# A nanobody against PTS fructose transporter subunit IIA

A lysine stands out on this target's surface, a positive charge on a helix just beyond a pair of loop glycines. The target is subunit IIA of a PTS fructose transporter from Bacillota, and the binder is a 122-residue nanobody. All structures and binding effects here are computed, not measured, and may be mistaken.

Target sequence: MIGIILTGHAQFASGLTSSMHLLAGEVEQYAYVDFPAGMDQYDLLEKIKQAKEQLSDCKEWILLTDIVGGTPFKMSVLYSMQEEHVRVLTGTSLPLLLQMVLSRSTIKNTDELIQSSIKEAAGSMVEFHAKDYQ

Starting binder: QVQLQESGGGLVQPGGSLRLSCSASGSTIIDYFLGWYRQALGKQRELVANILPDGNTGYIDSVKGRFTISRDNAKNMVYLQMNSLKPEDTAVYFCNAEYFDVKGGGRLYEYWGQGTQVTVSS

Structure prediction before any mutation:
Amino acid sequence: MIGIILTGHAQFASGLTSSMHLLAGEVEQYAYVDFPAGMDQYDLLEKIKQAKEQLSDCKEWILLTDIVGGTPFKMSVLYSMQEEHVRVLTGTSLPLLLQMVLSRSTIKNTDELIQSSIKEAAGSMVEFHAKDYQ
Amino acid sequence: QVQLQESGGGLVQPGGSLRLSCSASGSTIIDYFLGWYRQALGKQRELVANILPDGNTGYIDSVKGRFTISRDNAKNMVYLQMNSLKPEDTAVYFCNAEYFDVKGGGRLYEYWGQGTQVTVSS
Repeated sequence: MIGIILTGHAQFASGLTSSMHLLAGEVEQYAYVDFPAGMDQYDLLEKIKQAKEQLSDCKEWILLTDIVGGTPFKMSVLYSMQEEHVRVLTGTSLPLLLQMVLSRSTIKNTDELIQSSIKEAAGSMVEFHAKDYQ
Repeated sequence: QVQLQESGGGLVQPGGSLRLSCSASGSTIIDYFLGWYRQALGKQRELVANILPDGNTGYIDSVKGRFTISRDNAKNMVYLQMNSLKPEDTAVYFCNAEYFDVKGGGRLYEYWGQGTQVTVSS
């Protein structure tokens, strides 16, 4: 099973996890790590390491992060350079998180899971137009 | 395609201070991950301090409380204020910039300055 770890500024991770649990229920091999104001970037790195170690039945892990310019992203990239089979994404949305946790039971290839999940999440970003109901 | 040039190194007595500057050209640094590394004679290059686009800073334990990294995006400058210098701080200090090109598929680009010598000796 591919492990999923979500991290982001403030309550990005815990907030999205709360929404994901409401929509998808409890999920296995999943963890989140918040990055609150005042936390040291290397304390965050340690918490990311601990989260991965808790997902002991996994051989591959995906780190989902909020934004590219952020400490959660940088620490995740640093960790991925130190550890094999750790992948990093940024720009995480609730549709992306849902697709990851729901599709990994059938999509076992990590590259395929990542590519299909990004495509689905990007496709969910649409503007509603009232004309479309005519 | 940023070019980095360090300055402000020199000889200083133990307990003294130096301020290193890094001038960036060719691109604005606002979205860059910026850092200072050092390399002592016969040692591997090590991170000293970094400052990220979100404003977060990090330091190795041996310099915490003595060194301060900062950035001035308007002037395209990165600084390292070094106080309470010790002989073990003697090294060549390098400015580093990393850019994650989101539009280019998230590829990491890394740029280095040529270094400035800091010598702490009585």

Numbering runs sequentially along each chain and follows no antibody scheme. Every edit is to the binder, and each variant is compared with the working design, the best one so far.

## CDR1 and CDR3

Consider phenylalanine 33 to isoleucine in CDR1, where the ring rests against target Gly69, Phe73 and Lys74. Does it raise, lower or preserve binding?

Result: It lowers predicted binding sharply. The variant cannot be placed reliably on the target. A shorter, branched side chain probably cannot cover the surface that the flat ring does.

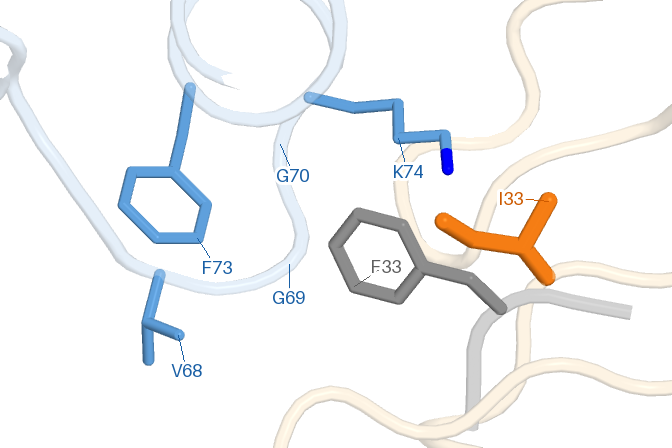
Phenylalanine 33 to isoleucine near target Gly69, Phe73 and Lys74, with the old side chain gray, the new one orange and target residues blue. Only one of the repeated predictions is pictured each time, with dashes for its possible hydrogen bonds; the discussion ignores those that don't recur across predictions.

Binder Arg107 in CDR3 makes no lasting contact with the target. Does arginine 107 to glutamate reduce affinity?

Result: No, predicted affinity seems steady, and the edit is not kept. Glutamate finds no partner either, which may be why reversing the charge matters little. Binder Phe100 loses its contact with target Val68 at no evident cost.

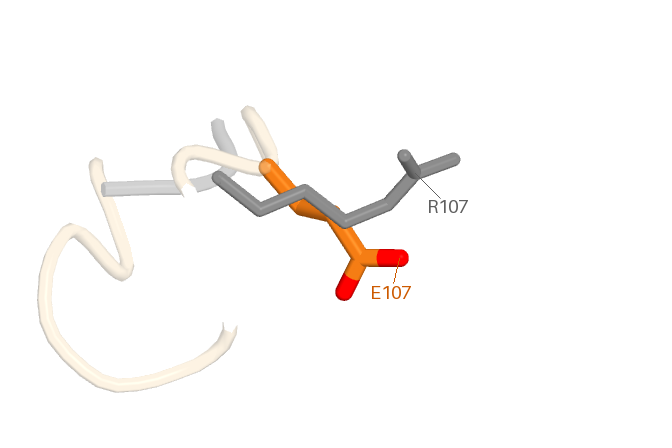
Arginine 107 to glutamate, with no target residue close enough to draw.

Binder Phe33 touches target Gly69, Phe73 and Lys74, while binder Phe100 touches Val68 and Phe73. Do phenylalanine 33 to tyrosine and phenylalanine 100 to alanine together improve affinity?

Result: No, predicted affinity drops steeply, and no dependable complex emerges. The added hydroxyl may crowd the interface, or the missing ring may leave a hydrophobic patch uncovered. This variant cannot separate the two.

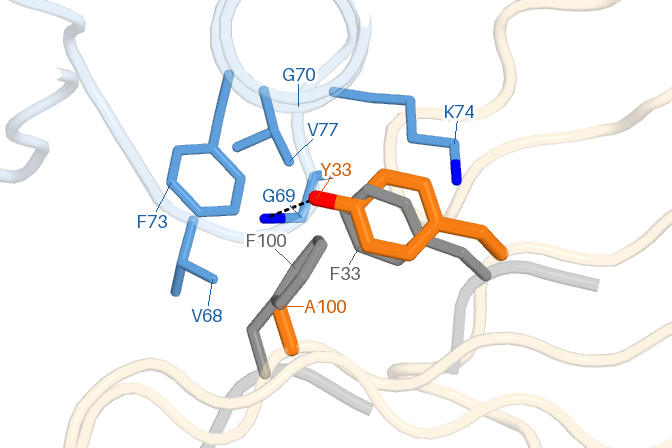
Phenylalanine 33 to tyrosine and phenylalanine 100 to alanine near target Val68, Gly69, Phe73 and Lys74.

Binder Glu98 forms a salt bridge with target Lys74. Does the glutamate 98 to lysine variant retain, exceed or fall short of the working design's binding?

Result: It falls far short in the prediction, and its position on the target is uncertain. The likely reason is that an attractive pair becomes two neighbouring positive charges.

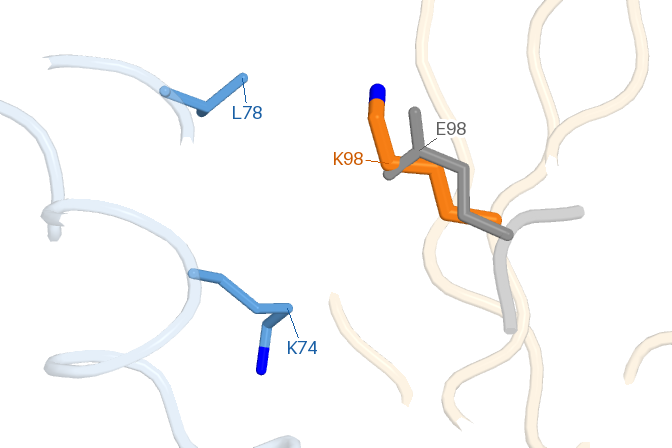
Glutamate 98 to lysine near target Lys74 and Leu78.

## Around the target's glycine loop and helix

Binder Leu52 in CDR2 lies against target Thr71 and Lys74. With leucine 52 to phenylalanine, would the binder lose grip?

Result: No, its grip is predicted to tighten greatly, and this becomes the working design. Phe52 keeps both contacts and also reaches target Gln41 and Met75, although binder Phe33 loses touch with Phe73. The broader ring probably fills space that leucine leaves open.

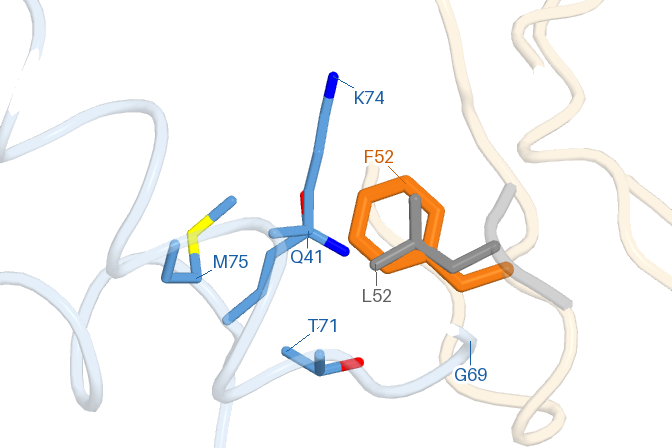
Leucine 52 to phenylalanine among target Gln41, Thr71, Lys74 and Met75.

Binder Phe33 now contacts target Gly69 and Lys74. Does the phenylalanine 33 to leucine variant retain less affinity than the working design?

Result: Yes, it is predicted to retain much less, with no trustworthy binding arrangement. Leucine is hydrophobic, as isoleucine is, so greasiness alone appears insufficient here.

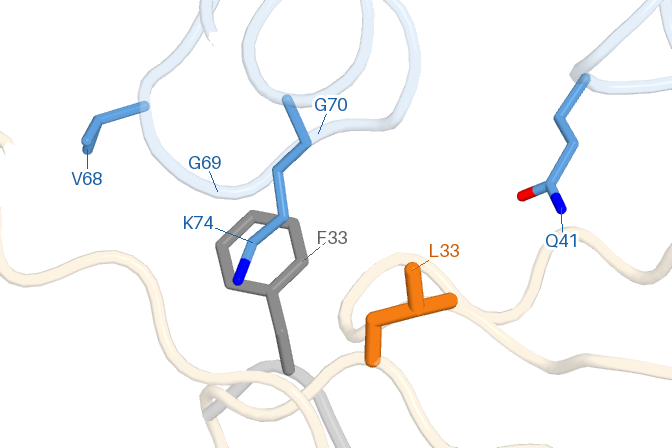
Phenylalanine 33 to leucine near target Val68, Gly69, Gly70 and Lys74.

Consider phenylalanine 52 to tryptophan with aspartate 54 to glutamine. Binder Phe52 touches target Gln41, Thr71, Lys74 and Met75. Binder Asp54 nestles by Gly70 and hydrogen-bonds to His9, to Thr71 and its backbone, and through its own backbone to Gly69. Does the pair raise, lower or preserve binding?

Result: It lowers predicted binding severely, leaving the complex unresolved. Tryptophan may be too large, or the longer, neutral glutamine may disrupt the hydrogen bonds. Neither edit can be blamed individually.

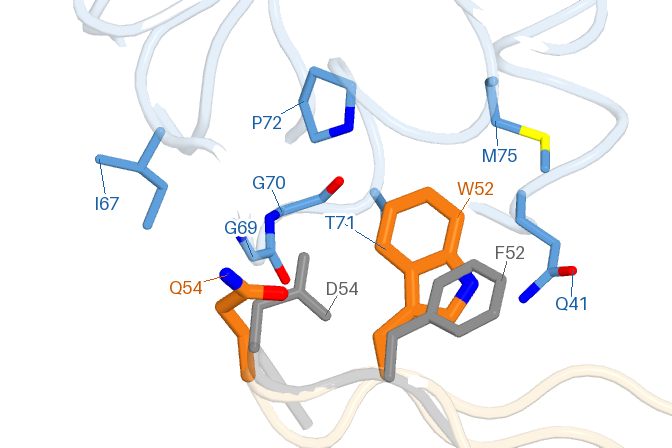
Phenylalanine 52 to tryptophan and aspartate 54 to glutamine, laid onto the earlier design's pose near target Gln41, Gly69, Thr71 and Met75.

Does phenylalanine 33 to threonine, replacing the ring against target Gly69 and Lys74, reduce affinity?

Result: Yes, predicted affinity seems to decrease a great deal, and the binder has no convincing placement. Small, polar threonine presumably leaves much of the ring's space empty.

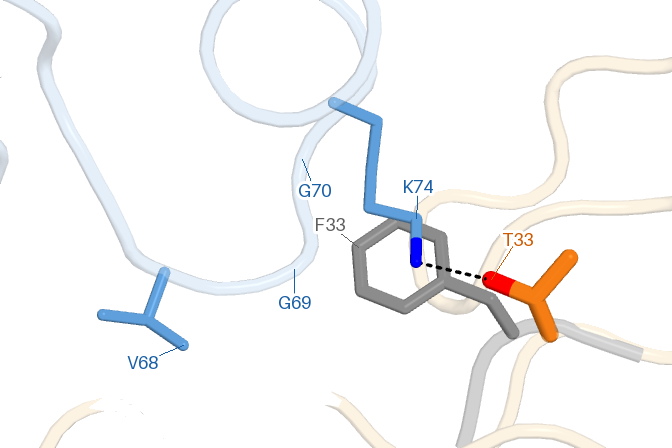
Phenylalanine 33 to threonine near target Gly69, Gly70 and Lys74.

## The glycine loop and the patch around Gln41

Binder Phe33 covers target Gly69 and Lys74, while binder Gly58 in CDR2 only grazes Gln41. Do phenylalanine 33 to asparagine and glycine 58 to methionine improve affinity?

Result: No, predicted affinity drops heavily, and the model settles on no reliable complex. Earlier variants make the lost ring a plausible cause, but methionine's own effect is unknown.

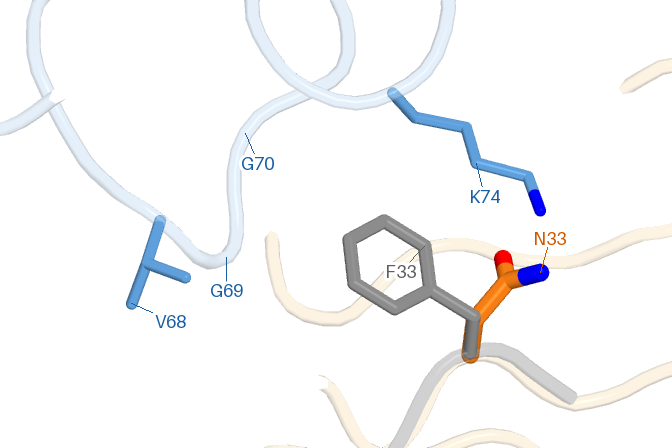
Phenylalanine 33 to asparagine, laid onto the earlier design's pose near target Gly69 and Lys74.

Take glycine 58 to tryptophan, at that same glancing contact with target Gln41. Does this variant retain, exceed or fall short of the working design's binding?

Result: It is predicted to exceed it, and becomes the working design. Trp58 lies against target Gln41 and Tyr42. Its large ring probably buries surface that glycine, having no side chain, leaves exposed.

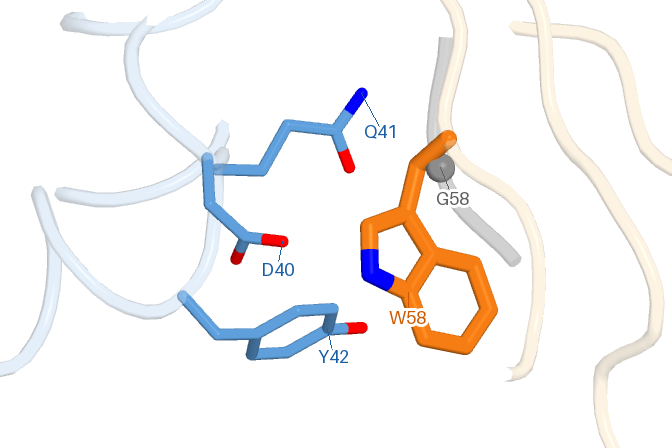
Glycine 58 to tryptophan beside target Asp40, Gln41 and Tyr42.

Binder Pro53 sits against target Gly69. With proline 53 to phenylalanine, would the binder lose grip?

Result: Yes, its predicted grip loosens greatly. Phe53 still touches Gly69 and adds a backbone hydrogen bond to it, but target Gln41 loses both its contact with binder Phe52 and its hydrogen bond with binder Asn56. Proline's rigidity may hold CDR2 in a shape that serves these neighbours.

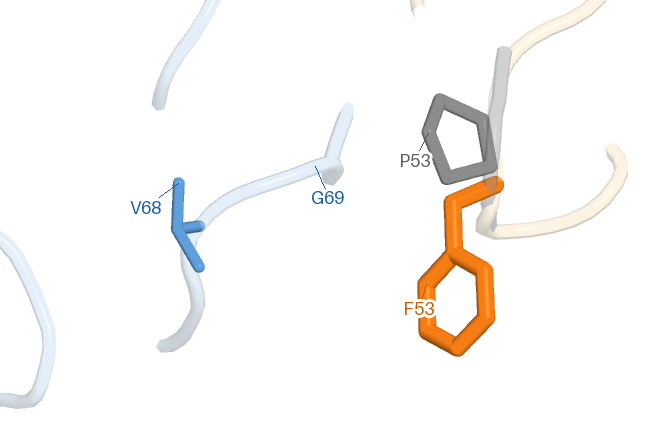
Proline 53 to phenylalanine near target Val68 and Gly69.

Binder Trp58 spans target Gln41 and Tyr42. Does the tryptophan 58 to aspartate variant retain less affinity than the working design?

Result: Yes, the prediction is that it retains less. Asp58 still touches Gln41, but loses Tyr42 and brings a negative charge close to target Asp40. Lost coverage and repulsion probably both contribute.

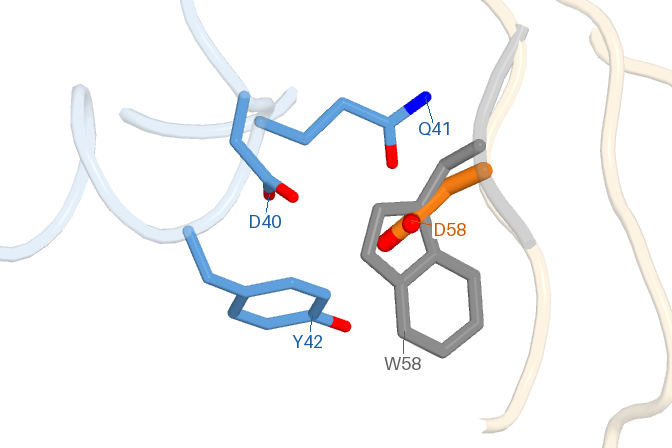
Tryptophan 58 to aspartate beside target Asp40, Gln41 and Tyr42.

## Beside Lys74 and away from the interface

Consider phenylalanine 52 to isoleucine, where the ring meets target Gln41, Thr71, Lys74 and Met75. Does it raise, lower or preserve binding?

Result: It lowers predicted binding. Ile52 reaches only target Gly70 and Lys74, though binder Phe33 regains Phe73. Like leucine, isoleucine seems to fill this space less completely than phenylalanine.

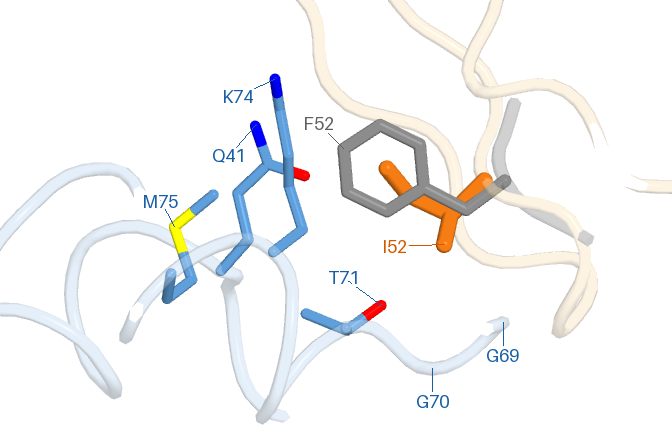
Phenylalanine 52 to isoleucine near target Gln41, Gly70, Thr71, Lys74 and Met75.

Does phenylalanine 33 to asparagine, this time alone, reduce affinity by replacing the ring against target Gly69 and Lys74?

Result: Yes, predicted affinity seems to decrease drastically, with no credible docking. Asparagine is enough to cause this even with binder Trp58 present, which again suggests a need for the ring.

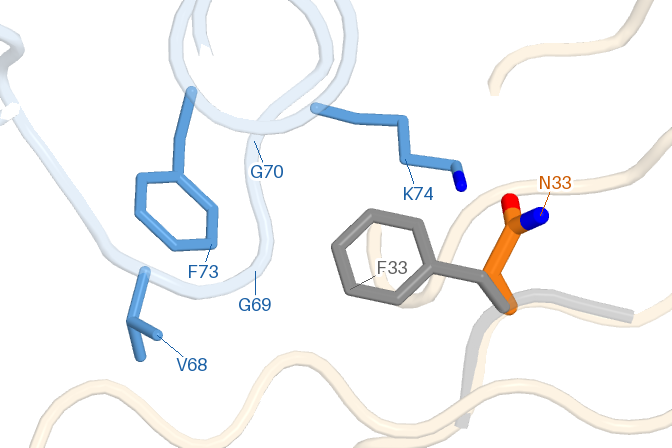
Phenylalanine 33 to asparagine, laid onto the earlier design's pose near target Gly69, Phe73 and Lys74.

Binder Phe52 still touches target Gln41, Thr71, Lys74 and Met75. Does phenylalanine 52 to aspartate improve affinity?

Result: No, predicted affinity drops a long way, and the binding mode becomes uncertain. Although Lys74 is positive, this position appears to need nonpolar bulk, and a short carboxylate would be costly to bury.

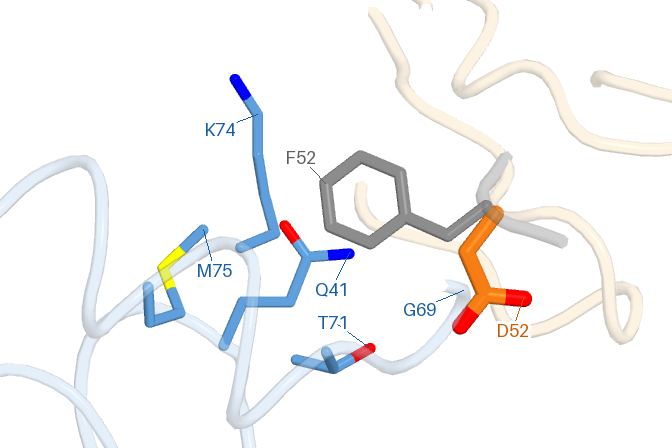
Phenylalanine 52 to aspartate, laid onto the earlier design's pose near target Gln41, Thr71, Lys74 and Met75.

Neither binder Ile30 in CDR1 nor Gly104 in CDR3 touches the target consistently. With isoleucine 30 to serine and glycine 104 to arginine, does the variant retain, exceed or fall short of the working design's binding?

Result: It exceeds it in the prediction, and both edits are kept. Neither new residue makes a lasting target contact, so the contacts do not explain the gain, and neither edit can take sole credit.

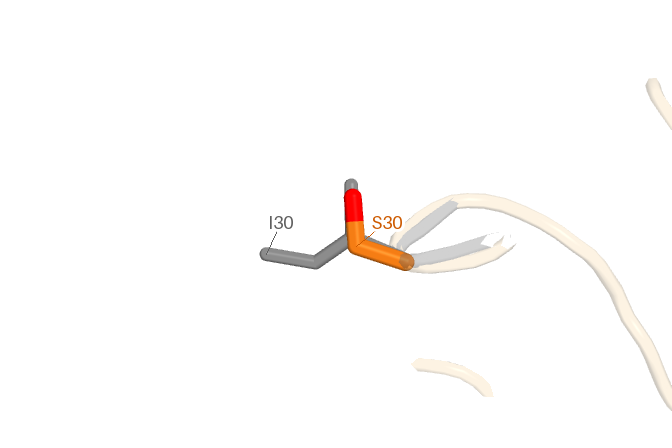
Isoleucine 30 to serine, with no target residue close enough to draw.

## What this target wants from a binder

The best design carries leucine 52 to phenylalanine, glycine 58 to tryptophan, isoleucine 30 to serine and glycine 104 to arginine. It is predicted to bind far better than the start, with a confidently modelled interface.

Final binder: QVQLQESGGGLVQPGGSLRLSCSASGSTISDYFLGWYRQALGKQRELVANIFPDGNTWYIDSVKGRFTISRDNAKNMVYLQMNSLKPEDTAVYFCNAEYFDVKRGGRLYEYWGQGTQVTVSS

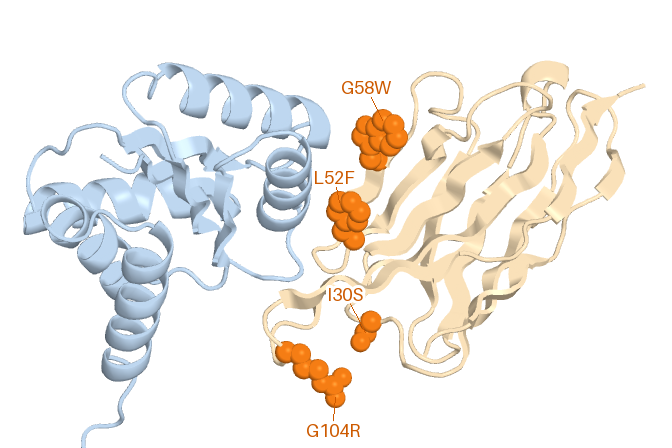
The whole final complex, with the target pale blue, the binder pale orange and side chains that differ from the start as orange spheres.

The predictions favor aromatic rings at three binder positions. Phe33 covers target Gly69 and Lys74, and every replacement tried alone is heavily penalized. Phe52 rests on Thr71 and Lys74 in the final model and outperforms leucine, isoleucine and aspartate. Trp58 covers Gln41 and Tyr42 and, in that model, hydrogen-bonds to Asp40.

They also favor keeping binder Pro53 against target Gly69 and an acidic Glu98 opposite Lys74. Binder Asp54 hydrogen-bonds to target His9, Gly69 and Thr71, while binder Asn50 and Asn56 bond to Gln41. Binder Phe100 and Val102 cover the hydrophobic patch of target Val68, Phe73 and Val77. These five supporting residues are never edited alone, so the case for them rests mainly on their modelled contacts.

The predictions argue against smaller side chains at binder positions 33 and 52, against trading Pro53 for a bulky ring, and against placing a positive charge opposite target Lys74 or a negative one beside target Asp40.